# Reading a nanobody interface through its mutations

Our target is an AraC-type arabinose-binding/dimerisation domain-containing protein from Paenibacillaceae: MKLFNLESHLHEKDKYMAPLTAFEKTKVVQIQLTAGNGIPDHMANADLLIVVQKGIVVFEVAGERVELTPSQMLYMEPKEQHSLQAVDDVELLLIRVER

Our starting binder is a 121-residue nanobody: QVQLQESGGGLEQPGGSLRLSCATSGVDFDDYIIGWYRQAPGKQRELVATFTRGGLIYYADFVEGRFTISRDNAKNTVYLQMNGLRPEDTAVYYCHAVDTRRRGGDLEHYWGQGTQVTVSS

The two are predicted to dock like this:
Amino acid sequence: MKLFNLESHLHEKDKYMAPLTAFEKTKVVQIQLTAGNGIPDHMANADLLIVVQKGIVVFEVAGERVELTPSQMLYMEPKEQHSLQAVDDVELLLIRVER
Amino acid sequence: QVQLQESGGGLEQPGGSLRLSCATSGVDFDDYIIGWYRQAPGKQRELVATFTRGGLIYYADFVEGRFTISRDNAKNTVYLQMNGLRPEDTAVYYCHAVDTRRRGGDLEHYWGQGTQVTVSS
Repeated sequence: MKLFNLESHLHEKDKYMAPLTAFEKTKVVQIQLTAGNGIPDHMANADLLIVVQKGIVVFEVAGERVELTPSQMLYMEPKEQHSLQAVDDVELLLIRVER
Repeated sequence: QVQLQESGGGLEQPGGSLRLSCATSGVDFDDYIIGWYRQAPGKQRELVATFTRGGLIYYADFVEGRFTISRDNAKNTVYLQMNGLRPEDTAVYYCHAVDTRRRGGDLEHYWGQGTQVTVSS
């Protein structure tokens, strides 16, 4: 088994994005953003799951805005165009599963 | 026009209670993220509690069950009930709203003028 300690890097960086682990067709990436920062529109050729650990982020997916908190998980299909903007400092996990 | 006006701050003893109010205008609670931030002297502003557009509530970890956010849609008012006050809760408390109705572009943030909360030994 592997245990991962999820630490904040936002005292040092406005944006932090780094791989956490990978196995088979799955990659898990840490993403952390200070309030007001974001990632512009893009898409991926993979199923995407977003889990928020802390904070609040707004995703815009195919022209629809949704708010994510630690009480929710977001799923996006391959090639769905999306962007995100942190409302408050946010720490999240991106789980990418290739088909 | 969005307007946010806080009230209810003051001086309290440790372990005491205060209730903050944010009177809003131009805010539809179904279309806005709305809640409370605070800023202590020399520190960055930090989230305390907020409602999502769908009415889910998020609390910062430091709240530790001591504060409760609520709202009264008929009065266009958001509340923060603060119990178990500690000296580290001393800060200016701000009402905050984010307009999520408009698609595209940057999120639009609105802030009140703040109300001072002081907790002294």

The site spans target strand residues, including Val58, Arg65, Glu67 and Gln85, and loop residues, including Gly55, Ile56, Pro70, Val87 and Asp88. The nanobody's CDR1 and CDR2 meet target Glu67, and CDR2 also covers Gly55, Ile56 and Pro70. CDR3 uses its backbone to hydrogen-bond to target Glu60, Arg65 and Gln85, while the framework reaches Asp88.

All structures and binding changes here are computed predictions, with nothing measured in the lab. Numbering is sequential along each chain, without an antibody scheme. Every mutation is in the binder and is made on the current lead, the best design so far.

## CDR2 and the glycine-rich stretch of CDR3

Trial 1 is Leu56→Met, and the prediction hardly moves. In CDR2, leucine rests against target Gln72, whereas methionine only grazes Ser71 and Gln72. Close packing here seems dispensable, and we keep the starting design.

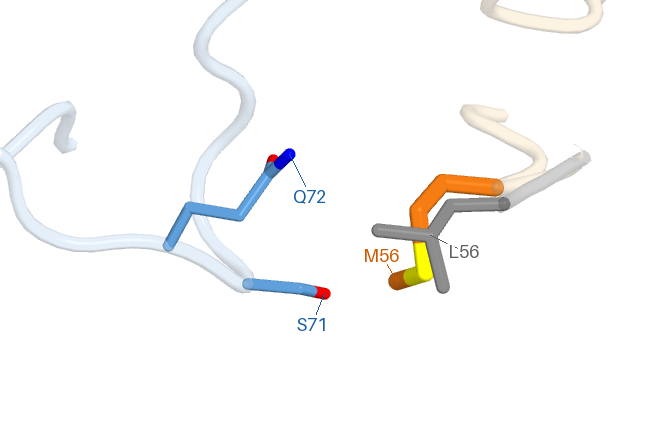
Leu56→Met beside target Ser71 and Gln72, with the old side chain gray, the new one orange and target residues blue. Throughout, dashed lines are the polar contacts of just the one model drawn; the text counts only contacts that most of the models share.

Trial 2, Gly104→Ala/Leu107→Ile, brings a large predicted loss. In the lead, the Gly104 backbone bonds to target Glu60 and Arg65, while Leu107 lies against target Val58 and Gln85. The variant cannot be placed reliably. An added methyl group or a β-branched side chain could restrict CDR3's backbone, but we cannot separate the effects.

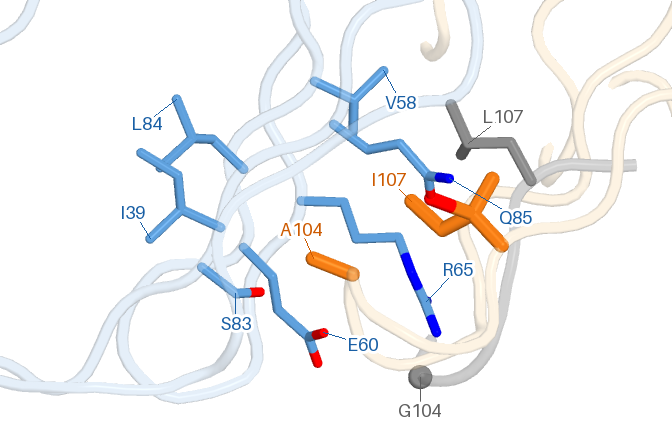
Gly104→Ala/Leu107→Ile near target Val58, Glu60, Arg65 and Gln85.

With Thr52→Ala/Arg103→His in trial 3, the modelled interaction gets weaker. Thr52 only brushes target Glu67 and Thr69, while Arg103 lies against target Gly63 and bonds to its backbone. Histidine may lack the reach for that, though the new pose is uncertain and either mutation could be responsible.

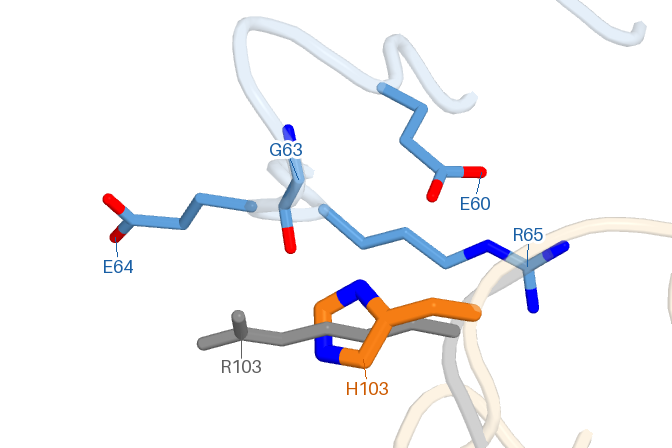
Arg103→His near target Glu60, Gly63, Glu64 and Arg65.

Trial 4, Gly54→Ala, comes out ahead in the prediction and becomes the current lead. Both residues merely skim target Glu67, so direct contact does not explain it. Elsewhere, binder Ile33 gains packing with target Val87, and binder Thr100 with target Val58. Perhaps replacing a flexible glycine steadies CDR2 and helps the binder settle.

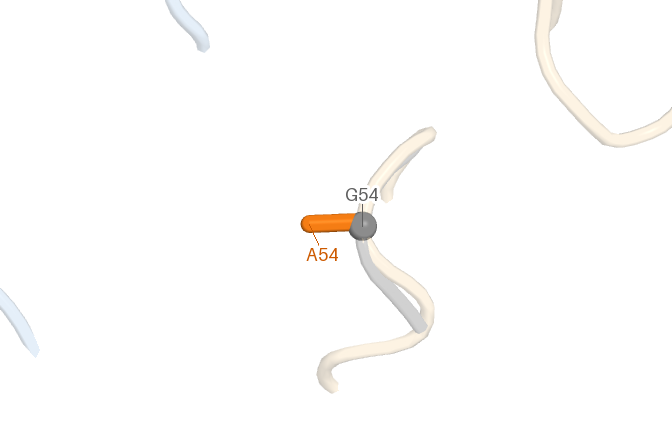
Gly54→Ala, with no target residue close enough to be drawn.

## Around target Ile56, Val58 and Val87

In trial 5, Ile33→Val/Arg102→Lys leaves the prediction about level, so the lead stays. At CDR1 position 33, the shorter valine keeps target Glu67 but gives up Ile56 and Val87. Lys102 preserves the bond to target Arg65, as we might expect for a bond made by the binder's backbone.

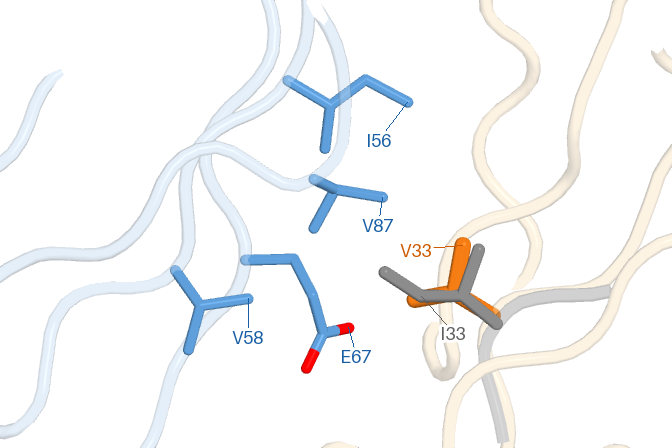
Ile33→Val among target Ile56, Val58, Glu67 and Val87.

Trial 6 is Tyr58→Phe, and the modelled interaction gets much weaker. This CDR2 tyrosine sits against target Gly55 and Pro70 and hydrogen-bonds to the Gly55 backbone. Phenylalanine removes only the hydroxyl, yet no dependable pose remains. That points to the hydroxyl as an anchor.

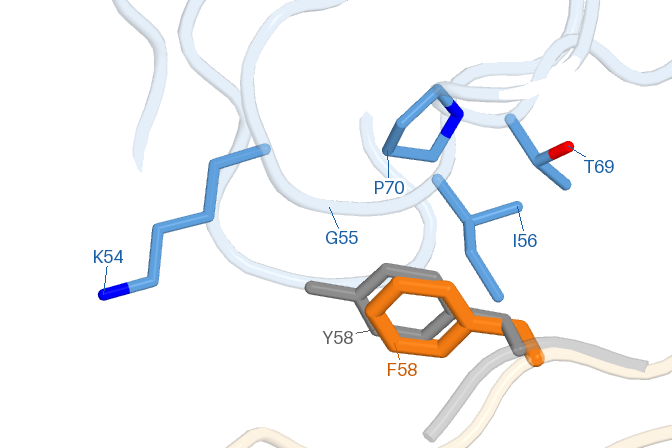
Tyr58→Phe beside target Gly55, Ile56 and Pro70.

Arg103→Lys/Leu107→Tyr, trial 7, falls behind in the prediction. Lys103 loses target Gly63 and only grazes Arg65. Tyr107 still covers target Val58 and Gln85, but its backbone no longer bonds to Gln85. Binder Gly104 also loses its backbone bonds, and Thr100 its packing with target Glu67, suggesting that the pair loosens much of CDR3.

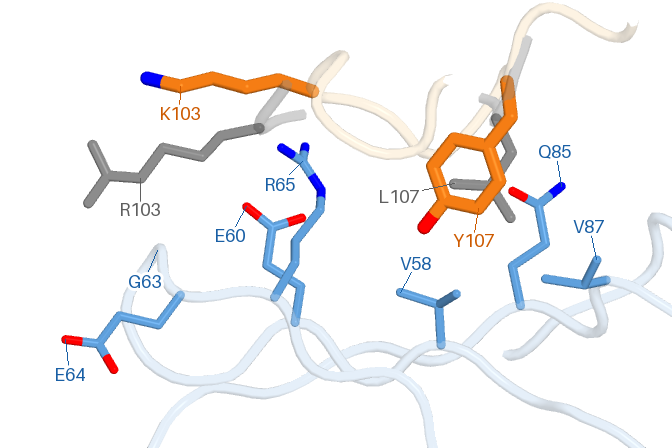
Arg103→Lys/Leu107→Tyr near target Val58, Gly63, Arg65 and Gln85.

Trial 8, Ile33→Leu/Arg101→Ala, gives a predicted gain, and both mutations join the lead. Leu33 keeps the hydrophobic target residues Ile56 and Val87 but leaves Glu67. Position 101 in CDR3 has no lasting contact before or after, and binder Arg53 loses its salt bridge to target Glu67. These contacts do not explain the gain, and neither mutation can take sole credit.

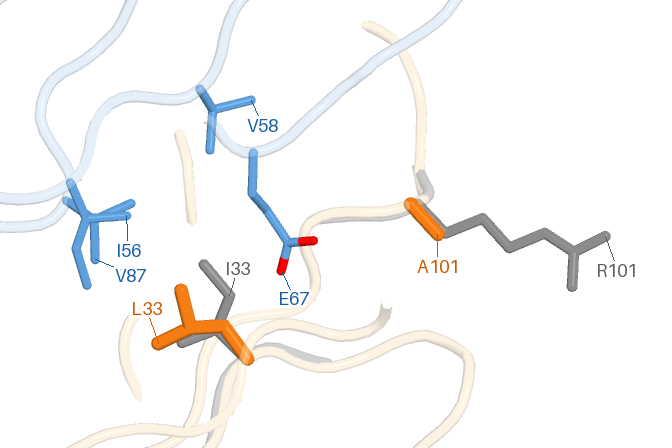
Ile33→Leu/Arg101→Ala with target Ile56, Val58, Glu67 and Val87.

In trial 9, Leu33→Val/Thr52→His comes out far behind in the prediction. Val33 keeps target Val87 but loses Ile56. Where Thr52 leans on target Glu67, histidine bonds to it and reaches Ile56 and Thr69. New contacts appear elsewhere, but binder Tyr37 loses its bond to target Asp88, and binder Arg53 its bonds to target Arg65 and Glu67. The binder seems to shift into a poorer fit.

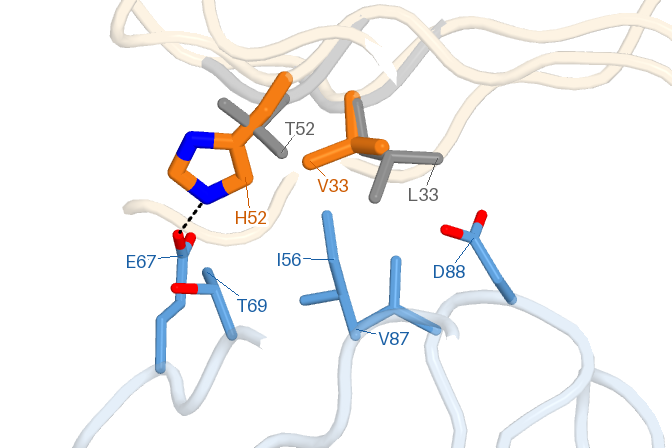
Leu33→Val/Thr52→His near target Ile56, Glu67, Thr69 and Val87, with the old binder laid onto the new pose.

Trial 10 pairs Leu33→Glu/Leu107→Ile, for a large predicted loss. The variant has no trustworthy pose, so we reason from the lead. Glutamate would put a charge against target Ile56 and Val87, and isoleucine might disturb the backbone bond to target Gln85.

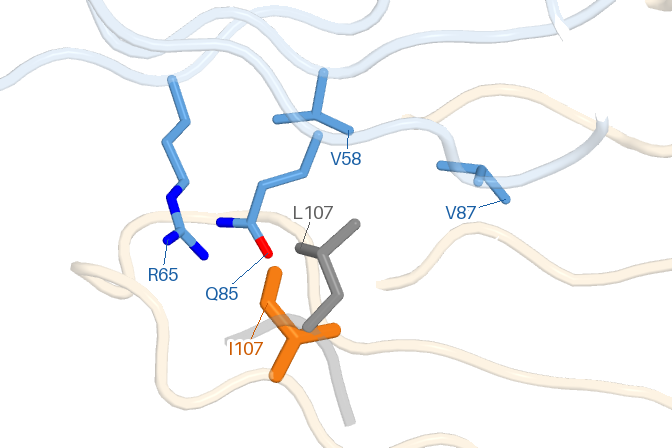
Leu107→Ile near target Val58 and Gln85, with the variant laid onto the earlier design's pose.

With Leu33→Arg/Tyr58→Leu in trial 11, the modelled interaction weakens sharply. Again the binder's placement is uncertain. Arginine brings charge to a hydrophobic contact, while leucine cannot supply tyrosine's bond to target Gly55. Either could be costly.

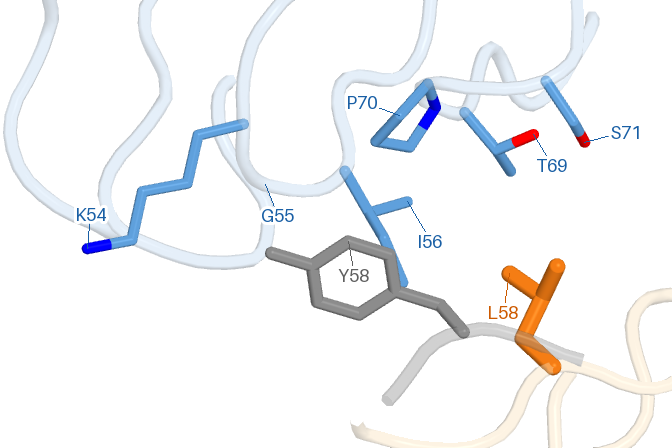
Tyr58→Leu beside target Gly55, Ile56 and Pro70.

Trial 12, Tyr58→Arg/Asp106→Ser, lands far behind in the prediction. Arg58 touches target Ile56 but loses Gly55 and Pro70, and framework Tyr37 lets go of target Asp88. Position 106 only skims target Gln85 either way. Given trial 6, the missing tyrosine is the likelier cause, though this pair does not isolate it.

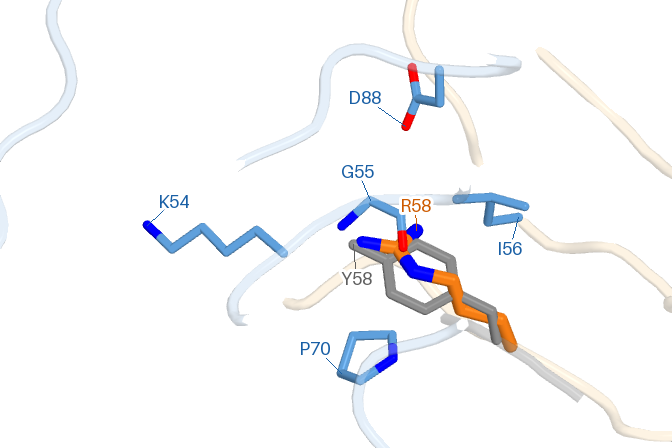
Tyr58→Arg with target Gly55, Ile56, Pro70 and Asp88.

## Along the target's Arg65–Glu67 strand and its neighbours

Trial 13 is Ala54→Tyr, and predicted binding is essentially unchanged. Tyrosine lies against target Glu67 and bonds to its backbone, where alanine scarcely reaches. Added contact evidently need not mean a net benefit, and the lead keeps alanine.

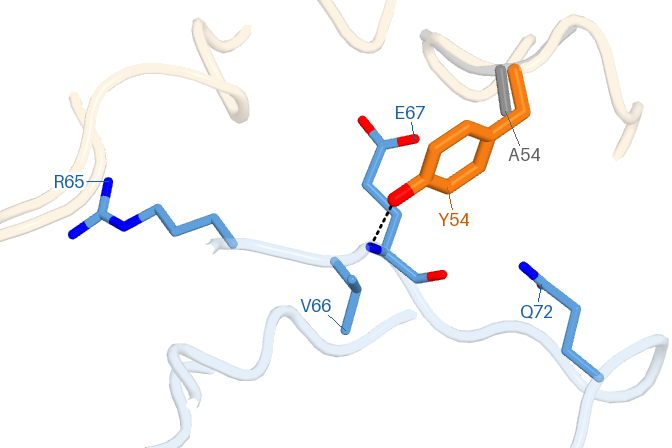
Ala54→Tyr near target Arg65, Val66, Glu67 and Gln72.

Gly104→Lys/Gly105→Trp, trial 14, gives a predicted loss. Tryptophan reaches target Gly38, Ile39, Pro40 and Leu84, and salt bridges form elsewhere. But position 104 loses its backbone bond to target Glu60, and position 105 its bond to target Arg65. Binder Arg103 and Leu107 also lose packing with target Gly63 and Val58, respectively. The close fit that glycines allow may be worth more than the added surface.

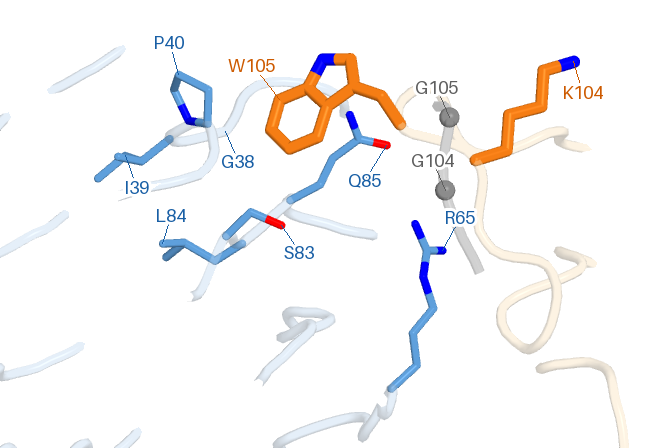
Gly104→Lys/Gly105→Trp near target Ile39, Pro40, Arg65, Leu84 and Gln85.

In trial 15, Arg53→Tyr/Leu56→Met makes the modelled interaction much weaker, with no reliable pose. In the lead, Arg53 bonds to the backbone of target Arg65 and holds Glu67 through packing and its own backbone. Since Leu56→Met alone is neutral in the starting design, suspicion falls on exchanging this long, flexible hydrogen-bond donor for a stiff ring.

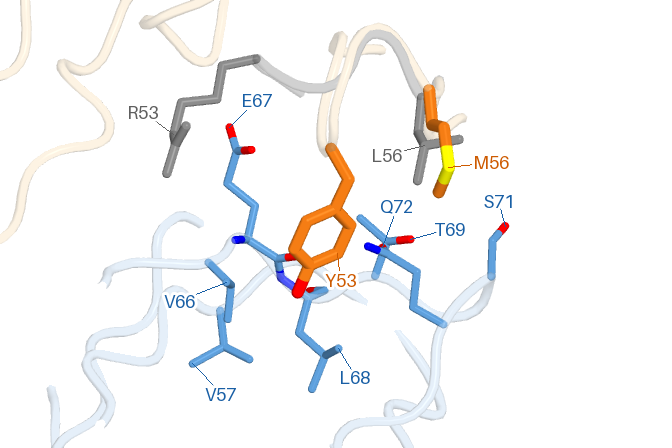
Arg53→Tyr/Leu56→Met near target Glu67, Thr69 and Gln72, with the variant laid onto the earlier design's pose.

Trial 16, Leu33→Arg/Leu107→Ile, produces a large predicted loss. Arg33 keeps target Val87 and forms a salt bridge with Asp88, but leaves Ile56. Ile107 retains its packing, yet both it and binder Gly105 lose their backbone bonds to target Gln85. The new charge pair apparently cannot make up for what is disturbed.

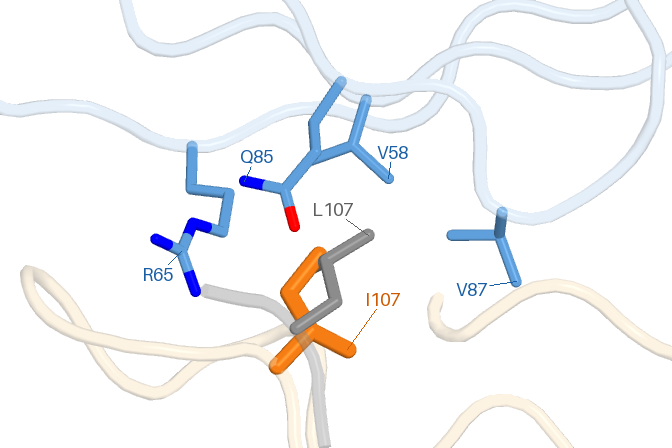
Leu107→Ile among target Val58, Arg65, Gln85 and Val87.

Trial 17 is Thr100→Arg, which falls far behind in the prediction. This CDR3 threonine fits against target Val58 and Glu67 and hydrogen-bonds to Glu67. Arginine might seem a natural partner for glutamate, but the variant finds no convincing pose. The spot probably suits a compact, partly polar side chain.

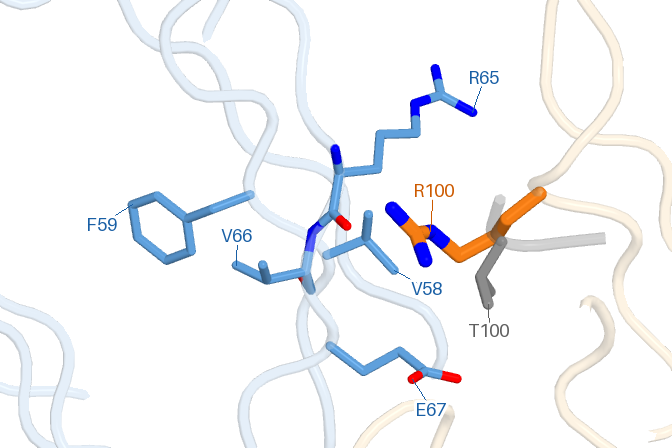
Thr100→Arg near target Val58, Arg65 and Glu67, with the variant laid onto the earlier design's pose.

With Ile34→Met/Leu56→Ala in trial 18, the modelled interaction gets stronger, and we keep both. Position 34 in CDR1 has no persistent target contact either way. Ala56 trades packing against target Gln72 for light touches on Thr69, Ser71 and Gln72. Binder Thr50 now meets target Ile56 as binder Leu33 leaves it, and the Ala54 backbone gains a bond to target Glu67. The benefit looks indirect and could come from either mutation.

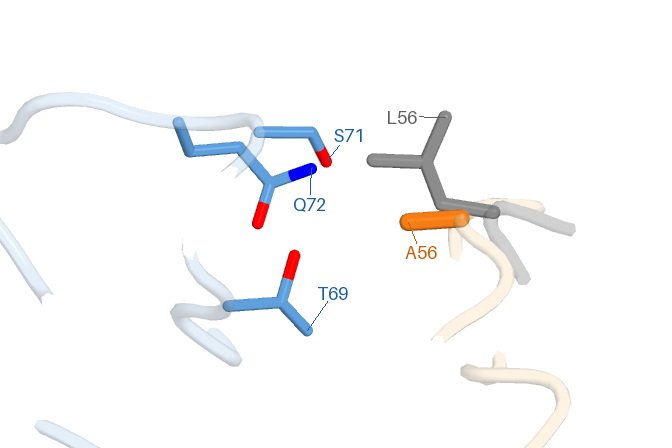
Leu56→Ala beside target Thr69, Ser71 and Gln72.

## The whole interface

The best design overall carries Ile33→Leu/Ile34→Met/Gly54→Ala/Leu56→Ala/Arg101→Ala. It comes out far ahead of the start in the prediction, with a confidently modelled interface.

Its sequence is: QVQLQESGGGLEQPGGSLRLSCATSGVDFDDYLMGWYRQAPGKQRELVATFTRAGAIYYADFVEGRFTISRDNAKNTVYLQMNGLRPEDTAVYYCHAVDTARRGGDLEHYWGQGTQVTVSS

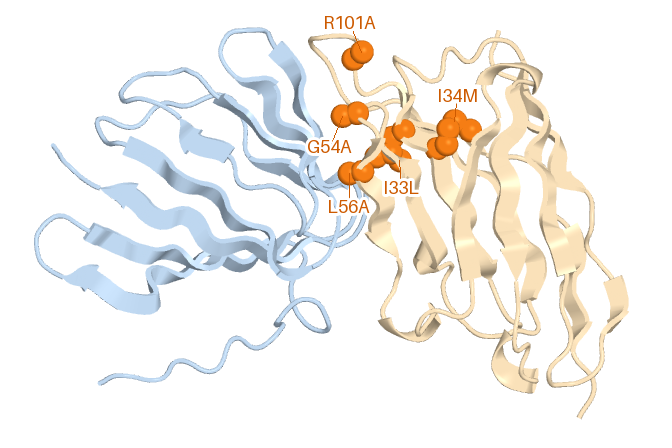
The final complex, with the target pale blue, the binder pale orange and side chains that differ from the start as orange spheres.

So what does this target want? The predictions most clearly favor binder Tyr58, whose hydroxyl reaches the backbone of target Gly55, and a compact Thr100 against target Val58 and Glu67. On the less direct evidence of paired mutations, they favor long hydrogen-bond donors at Arg53 and Arg103, glycines at 104 and 105, and Leu107, which together support backbone bonding along the site. They also favor an aliphatic residue at 33, facing target Val87. Framework Tyr37 and Leu47 meet target Asp88, and framework Asp61 pairs with target Lys54, though no trial tests these positions.

There appears to be more freedom at 54, where alanine beats glycine and tyrosine does about as well as alanine, and at 56, where a small side chain is enough. The predictions argue against replacing Tyr58 or putting arginine at 100, and against combinations that bring charge to 33, β-branching to 107 or side chains to the CDR3 glycines. On this surface, they generally favor preserving the existing hydrogen bonds over adding bulk or salt bridges.